Tuning a minibinder against a GIY-YIG domain protein

The target, a GIY-YIG domain-containing protein from Bacteroidota: MRKTQELLAELEKYENKGRFQFRINDVLSLVCNIPIRKDYSGLYAFYSENKELVYVGISGREGSEGNIIHRKDGLRGRFLTGKQFGQRRSISLPIQMKLDGISTLEIHWFVTCGDNAKDIPRPIEKAIIEMFKLENNGKRPKWNKRD

The starting binder, 74 residues long: QKKKKMTEEDKQDKQDRQQFFKRLMELLKKDPSAFDGVDPSTILEVLKDIYENMGGYLPEEEKKKLEELIKKFQ

Predicted complex (target, then binder):
């Protein structure tokens, strides 16, 4: 039994969650079904068509009092406008997919803080990445930054 | 005292970005058709961003090749 998959499965406890696919010729903003809510923070996970976890990212940070500080345009805004590999995700994803031979991403997202959910996303992201490293000879998911 | 040393994460982030750009440029020079499923304007935007933000740090030979690629995709 893989412990990373158990951690990922626990994310299904969040009531506000979803998934969508992104193909190289899609417009990211049109296929993205993350709600437009400035008060949503959480986590997104990318999978290749082979079900391999290739990336985990978050929106929202912990404030000095343990409170959530949402990104300007929430989880959706961070996902759409965030940078990956030095470029906006809408630009870098199709290129990186081609470079790595990936035709379709399945993107799962979870509001971990918003409405009734109160979990800061960074500890969750760290737990997933650390378990992934334990199961993969110290390697992070393919698209996550080292360290 | 005021000089900030790069953390290990910052060094790795820079290396990852450089490898992304290097891989893109190498593949485009070898086989531009490899990206037929990607909007050419997306490729052009990345190439222009590399040129504008990292061009001064590239060896002159690589900078000239980048300029040639940018013209090719215009």
């Amino acid at each position: 039994m893989r412990k990373t998959q158990e951690l990922l499965a626990e994310l299904e406890k969040y009531e506000n969650k979803g998934r969508f696919q992104f193909r190289i010729n899609d417009v990211l903003s049109l296929v993205c079904n993350i709600p437009i809510r400035k008060d949503y923070s959480g986590l997104y996970a990318f999978y290749s068509e082979n079900k391999e976890l290739v990336y985990v990212g978050i929106s929202g940070r912990e404030g000095s009092e343990g409170n959530i500080i949402h990104r300007k345009d929430g989880l959706r805004g961070r996902f759409l406008t965030g940078k990956q590999f030095g470029q906006r995700r809408s630009i870098s994803l199709p290129i990186q997919m081609k470079l790595d031979g990936i035709s379709t991403l399945e993107i799962h997202w979870f509001v971990t803080c918003g409405d009734n959910a109160k979990d800061i996303p960074r500890p969750i992201e760290k737990a997933i990445i650390e378990m992934f490293k334990l199961e993969n000879n110290g390697k992070r998911p393919k698209w996550n930054k080292r360290d | 005292q005021k000089k900030k040393k790069m953390t290990e994460e910052d060094k790795q982030d820079k290396q990852d970005r450089q490898q992304f750009f290097k891989r893109l440029m190498e593949l485009l020079k070898k086989d531009p058709s490899a990206f037929d499923g990607v909007d050419p304007s997306t490729i052009l935007e990345v190439l222009k961003d590399i040129y504008e933000n990292m061009g001064g740090y590239l060896p002159e030979e690589e900078k000239k090749k980048l300029e040639e690629l940018i013209k090719k995709f215009q």

The site spans a helical stretch of the target from Ser90 to Asp100, plus loop residues including Ile24, Asn25, Lys83, Phe85 through Arg88, Lys145 and Arg146. All structures and binding effects here are computed, not measured in a laboratory.

Each trial alters the parent sequence, the best binder so far. The first parent has no reliable pose on the target, so its contacts are unknown.

What happens on changing valine 38 to isoleucine, in a binder loop? Prediction: Affinity holds about level, and the parent stays. Ile38 does rest against the target's Ile24, Pro94 and Ile95, but without a clear benefit.

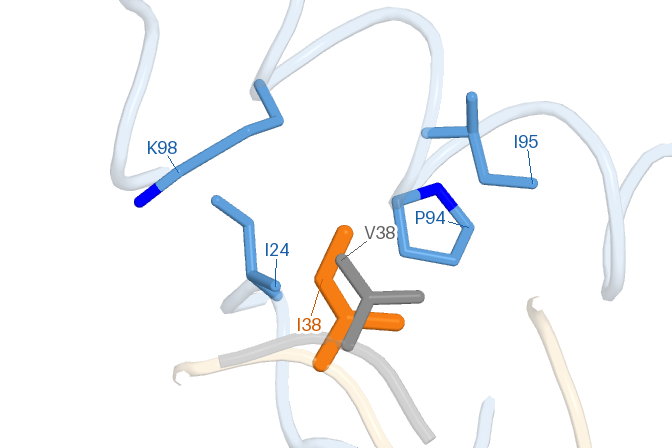
Valine 38 to isoleucine near target Ile24, Pro94 and Ile95, with the old side chain gray, the new one orange and target residues blue. The close-ups each come from a single predicted structure, whose polar contacts are dashed; the text follows the consensus of the predictions, so the two can differ.

What about arginine 23 to glutamine, in the binder's first helix? Prediction: Binding is essentially unchanged, so the replacement is dropped. The pose remains uncertain, leaving no contacts to interpret.

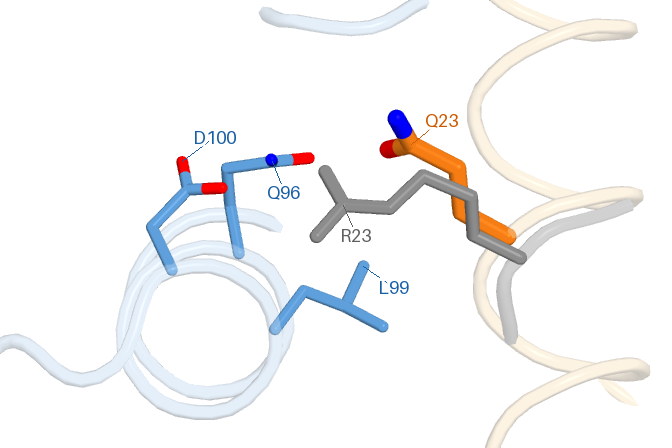
Arginine 23 to glutamine near target Gln96, Leu99 and Asp100.

How does arginine 17 to glycine, in the same helix, fare? Prediction: Affinity hardly moves, and the parent stands. Again, no dependable pose emerges.

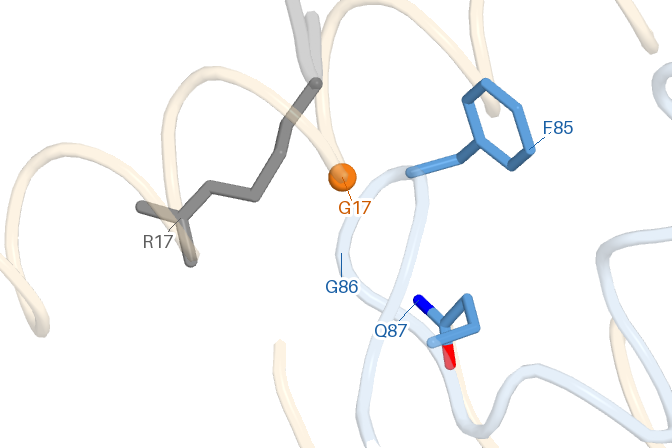
Arginine 17 to glycine near target Phe85, Gly86 and Gln87.

What comes of valine 46 to serine, in the binder's second helix? Prediction: This replacement is predicted to boost binding greatly, and it enters the parent sequence. The binder now has a defined pose, with Ser46 hydrogen bonding to the target's Gln87, including through the backbone. A small polar side chain probably suits this polar loop better than a branched, oily one.

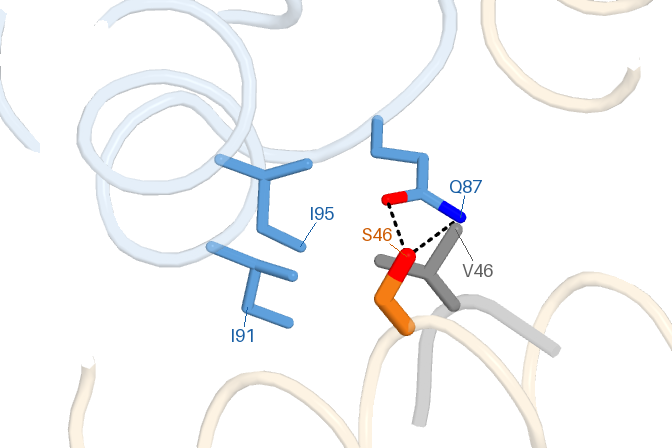
Valine 46 to serine near target Gln87, Ile91 and Ile95.

Glu45 forms a salt bridge with the target's Arg88 and leans on its Ile91. What does glutamate 45 to methionine do? Prediction: Affinity stays much the same, and Glu45 is retained. Methionine loses the salt bridge but still touches Ile91, suggesting that the charge is dispensable when a long side chain remains.

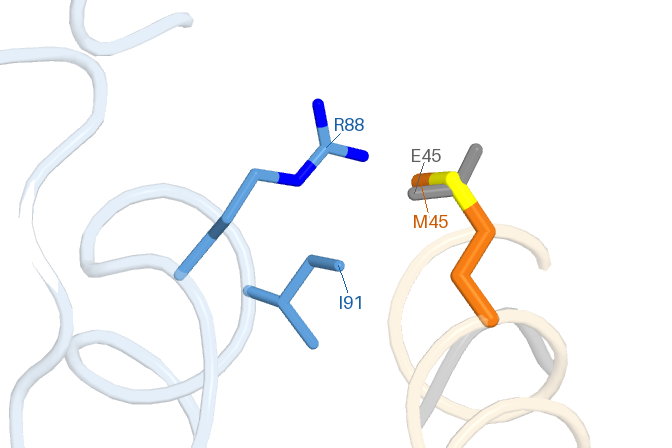
Glutamate 45 to methionine near target Arg88 and Ile91.

Asp13, in the first helix, only grazes the target's Gly86 and Lys145. What follows from aspartate 13 to tyrosine? Prediction: Affinity falls, and the parent is kept. The tyrosine lies against the target's Lys83, but that contact may not repay the loss of a negative charge near two lysines.

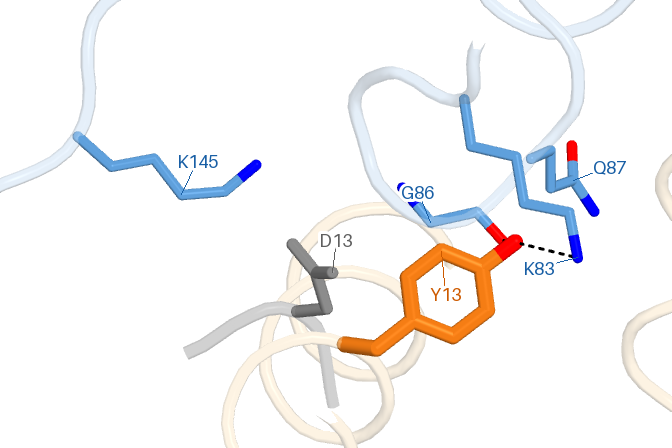
Aspartate 13 to tyrosine near target Lys83, Gly86 and Lys145.

Arg17 hydrogen bonds to the backbone of the target's Gly86 and sits near its like-charged Lys83, while Ser46 bonds to its Gln87. What about arginine 17 to valine with serine 46 to threonine? Prediction: Affinity falls sharply, and both are discarded. The binder no longer has a reliable pose. Valine cannot make arginine's hydrogen bond, and threonine brings branching back to position 46, so either could be responsible.

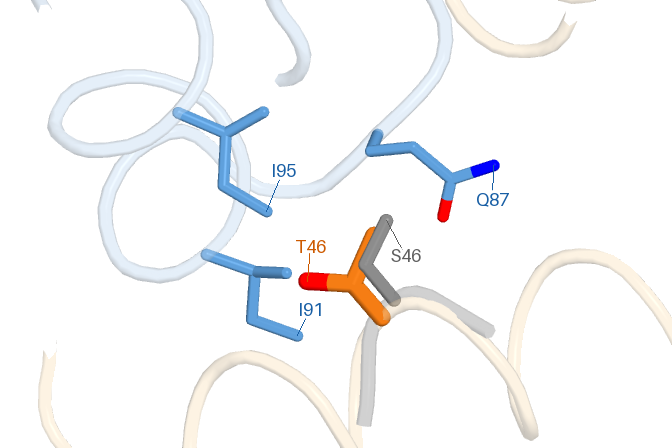
Serine 46 to threonine near target Gln87, Ile91 and Ile95.

The backbone of Asp36 hydrogen bonds to the target's Lys98, and Asp49 touches and hydrogen bonds to its Gln87. How do aspartate 36 to asparagine and aspartate 49 to serine fare together? Prediction: The pair is predicted to diminish binding and is set aside. Asn36 has no lasting contact, and Ser49 scarcely reaches Gln87. Either lost bond could matter, as could removing negative charge near a basic surface.

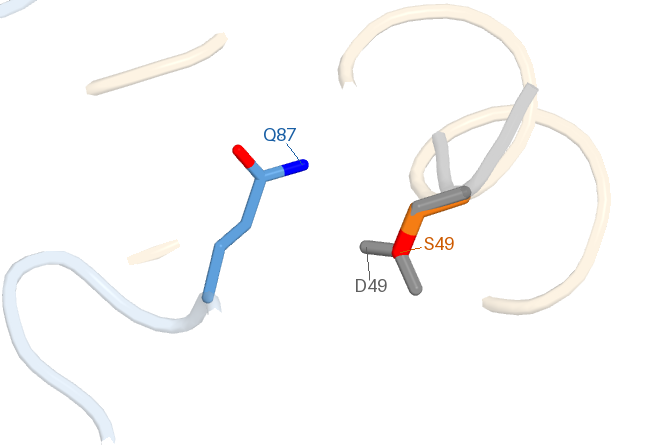
Aspartate 49 to serine near target Gln87.

Val38 now sits against the target's Ile24, Pro94 and Lys98, and Ile43 against its Ile95. What happens with valine 38 to isoleucine plus isoleucine 43 to methionine? Prediction: Affinity rises, and both join the parent. Ile38 touches Ile24 and Ile95, and Met43 also meets Ile95, perhaps filling this hydrophobic patch more snugly. Ile38 alone was neutral earlier, but that was without Ser46, so the credit cannot be divided.

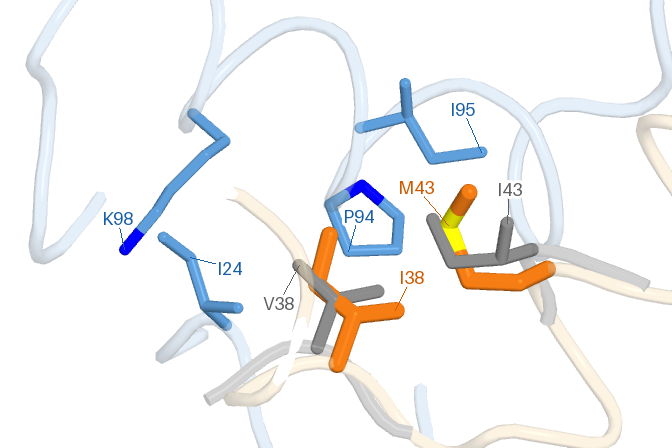
Valine 38 to isoleucine and isoleucine 43 to methionine near target Ile24, Pro94, Ile95 and Lys98.

Leu27, in the first helix, rests on the target's Leu99. What does leucine 27 to methionine bring? Prediction: It is predicted to boost binding and is carried forward. Met27 keeps the Leu99 contact, while Arg17 gains packing against the target's Gly86 and Ile38 against its Pro94 and Lys98. The flexible side chain may let the whole binder settle closer.

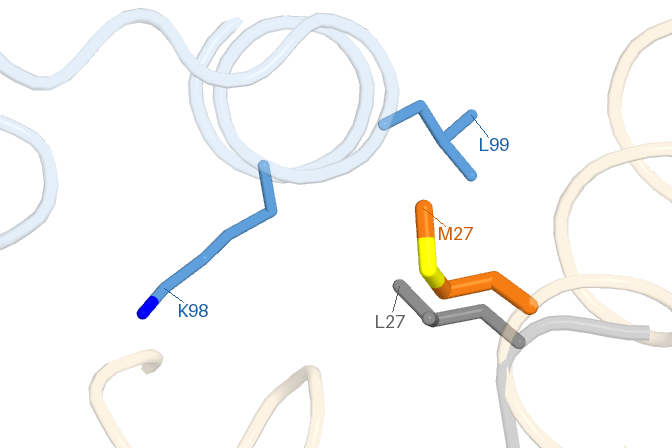
Leucine 27 to methionine near target Lys98 and Leu99.

Gln19 makes no consistent contact, whereas Phe20 touches the target's Phe85, Gln87, Ser92, Ile95, Gln96 and Leu99. What results from glutamine 19 to glutamate with phenylalanine 20 to glutamine? Prediction: Affinity rises, making this the new parent. Glu19 forms a salt bridge with the target's Lys145. Gln20 still touches Ile95 and hydrogen bonds to Gln96 and the backbone of Ser92.

Nearby, the binder's Asp16 gains a salt bridge to the target's Arg146, and Arg17 trades its Gly86 bond for one to Gln87 and moves clear of Lys83. Ser46 loses its backbone bond to Gln87. Better polar matching plausibly outweighs the lost aromatic packing, though neither replacement is tested alone.

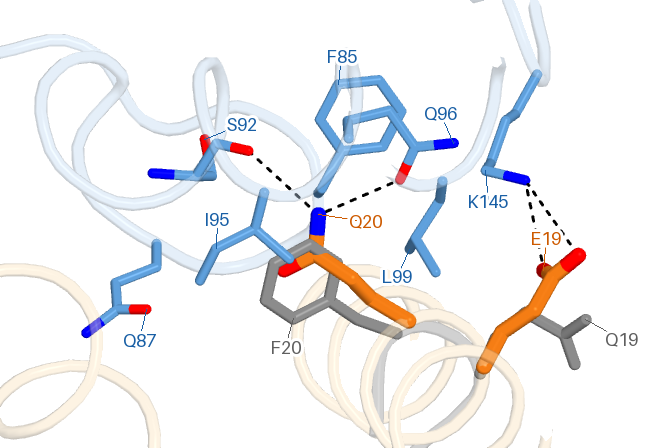
Glutamine 19 to glutamate and phenylalanine 20 to glutamine near target Ser92, Ile95, Gln96 and Lys145.

Arg23 lies on the target's Leu99, bonds to its backbone and forms a salt bridge with Asp100, while Ile38 touches the target's Ile24, Ile95 and Lys98. What about arginine 23 to serine with isoleucine 38 to valine? Prediction: A steep fall in affinity rules out the pair. The pose becomes uncertain. Serine is probably too short for arginine's contacts, and valine offers less hydrophobic surface, but their shares are unknown.

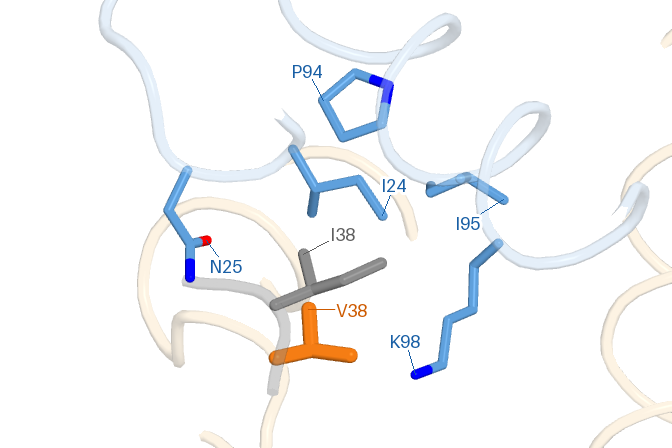
Isoleucine 38 to valine, overlaid on the parent's pose, near target Ile24, Ile95 and Lys98.

Gln12 touches and hydrogen bonds to the target's Arg146, and the backbone of Asp39 bonds to its Asn25. How do glutamine 12 to asparagine and aspartate 39 to methionine fare? Prediction: Binding is about the same, and neither is adopted. Asn12 touches Arg146 without the bond. Met39 keeps the backbone bond and adds packing on Asn25, and the binder's Thr42 reaches the target's Pro94. Small gains and losses may cancel.

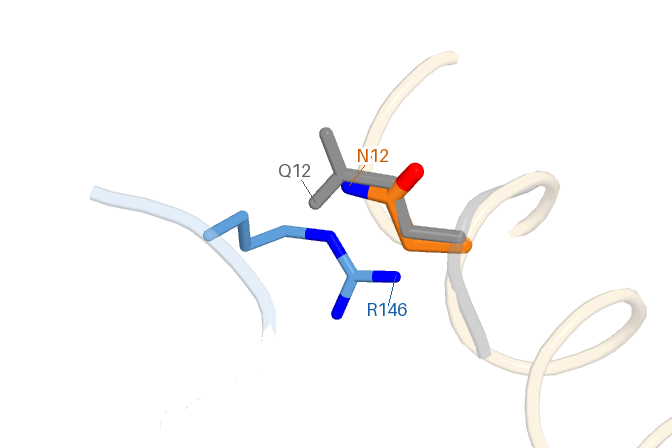
Glutamine 12 to asparagine near target Arg146.

Glu45 still contacts the target's Arg88 and Ile91, and Asp49 its Gln87. What comes of glutamate 45 to aspartate with aspartate 49 to tryptophan? Prediction: Together they are predicted to diminish binding severely, so the parent stands. Asp45 touches Ile91 but loses the salt bridge, and Trp49 finds no stable contact. Methionine lost that bridge harmlessly before, which casts suspicion on the bulky tryptophan without isolating it.

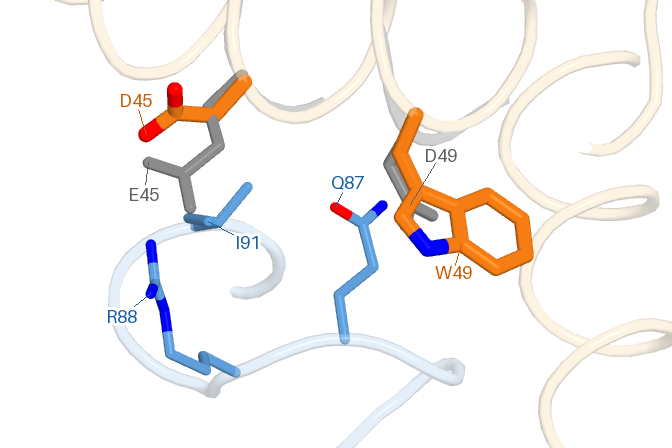
Glutamate 45 to aspartate and aspartate 49 to tryptophan near target Gln87, Arg88 and Ile91.

Ile50, in the second helix, has no regular contact with the target. What does isoleucine 50 to methionine do? Prediction: Affinity falls, and Ile50 stays. Methionine makes no steady contact either, so the interface does not explain the loss.

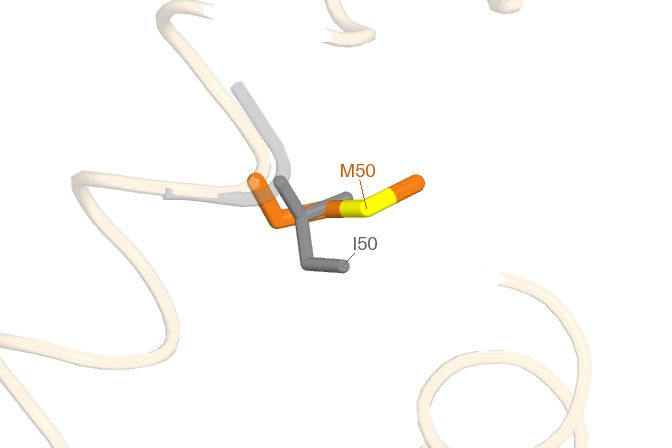
Isoleucine 50 to methionine, with no target residue close enough to draw.

Arg17 touches the target's Gly86 and bonds to its Gln87, while Gln20 engages its Ser92, Ile95 and Gln96. What follows from arginine 17 to histidine with glutamine 20 to arginine? Prediction: Affinity falls a long way, and both are rejected. His17 retains only Gly86. Arg20 keeps Ile95 and Gln96 and adds Phe85, but loses the Ser92 bond. The binder's Asp16 and Met27 gain contacts, yet Gln12, Asp13 and Asp16 lose packing, suggesting that the first helix sits less well.

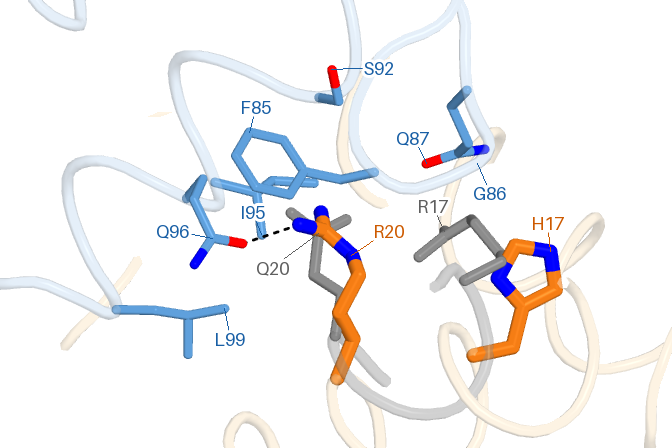
Arginine 17 to histidine and glutamine 20 to arginine near target Gly86, Gln87, Ser92 and Gln96.

Lys14, in the first helix, has no persistent target contact. What about lysine 14 to leucine? Prediction: Affinity is little changed, and the parent remains. Leucine also stays clear of the target, which likely explains the indifference.

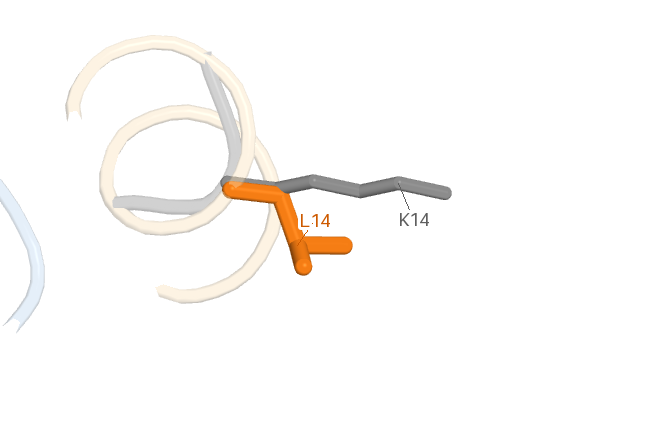
Lysine 14 to leucine, with no target residue close enough to draw.

The best design carries Glu19, Gln20, Met27, Ile38, Met43 and Ser46. It has a confidently modelled interface and is predicted to bind far better than the start.

Its sequence: QKKKKMTEEDKQDKQDRQEQFKRLMEMLKKDPSAFDGIDPSTMLESLKDIYENMGGYLPEEEKKKLEELIKKFQ

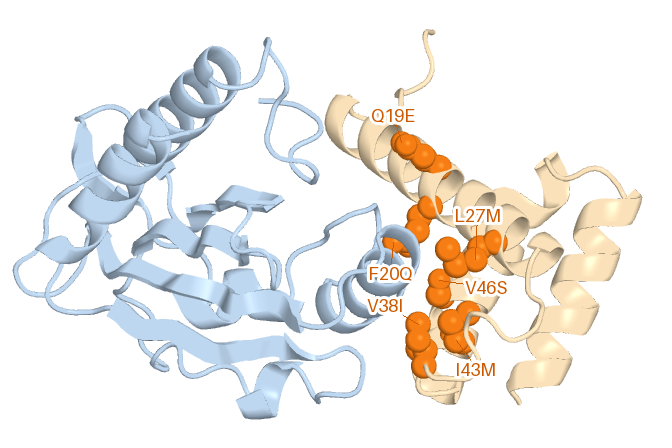
The final complex, with the target pale blue, the binder pale orange and side chains that differ from the start as orange spheres.

What does this target want? The predictions favor a hydrophobic center, with binder Met27, Phe35, Ile38 and Met43 covering the target's Ile24, Ile95, Lys98 and Leu99. Beside it, the binder's loop backbone at Gly37 and Asp39 bonds to the target's Asn25.

Around that center, they favor matched polar groups: acids at binder positions 16 and 19 for the target's Arg146 and Lys145, glutamine at 20 for Ser92 and Gln96, and arginines at 17 and 23 for Gln87 and Asp100. Serine at 46 brings the largest predicted gain, although it has no steady contact in the final model.

The predictions argue against valine at binder position 46, tyrosine at 13 and methionine at 50. On the weaker evidence of paired replacements, they also discourage shortening Arg17, Arg23 or Ile38, placing threonine at 46 or arginine at 20, and giving up Asp36 or Asp49.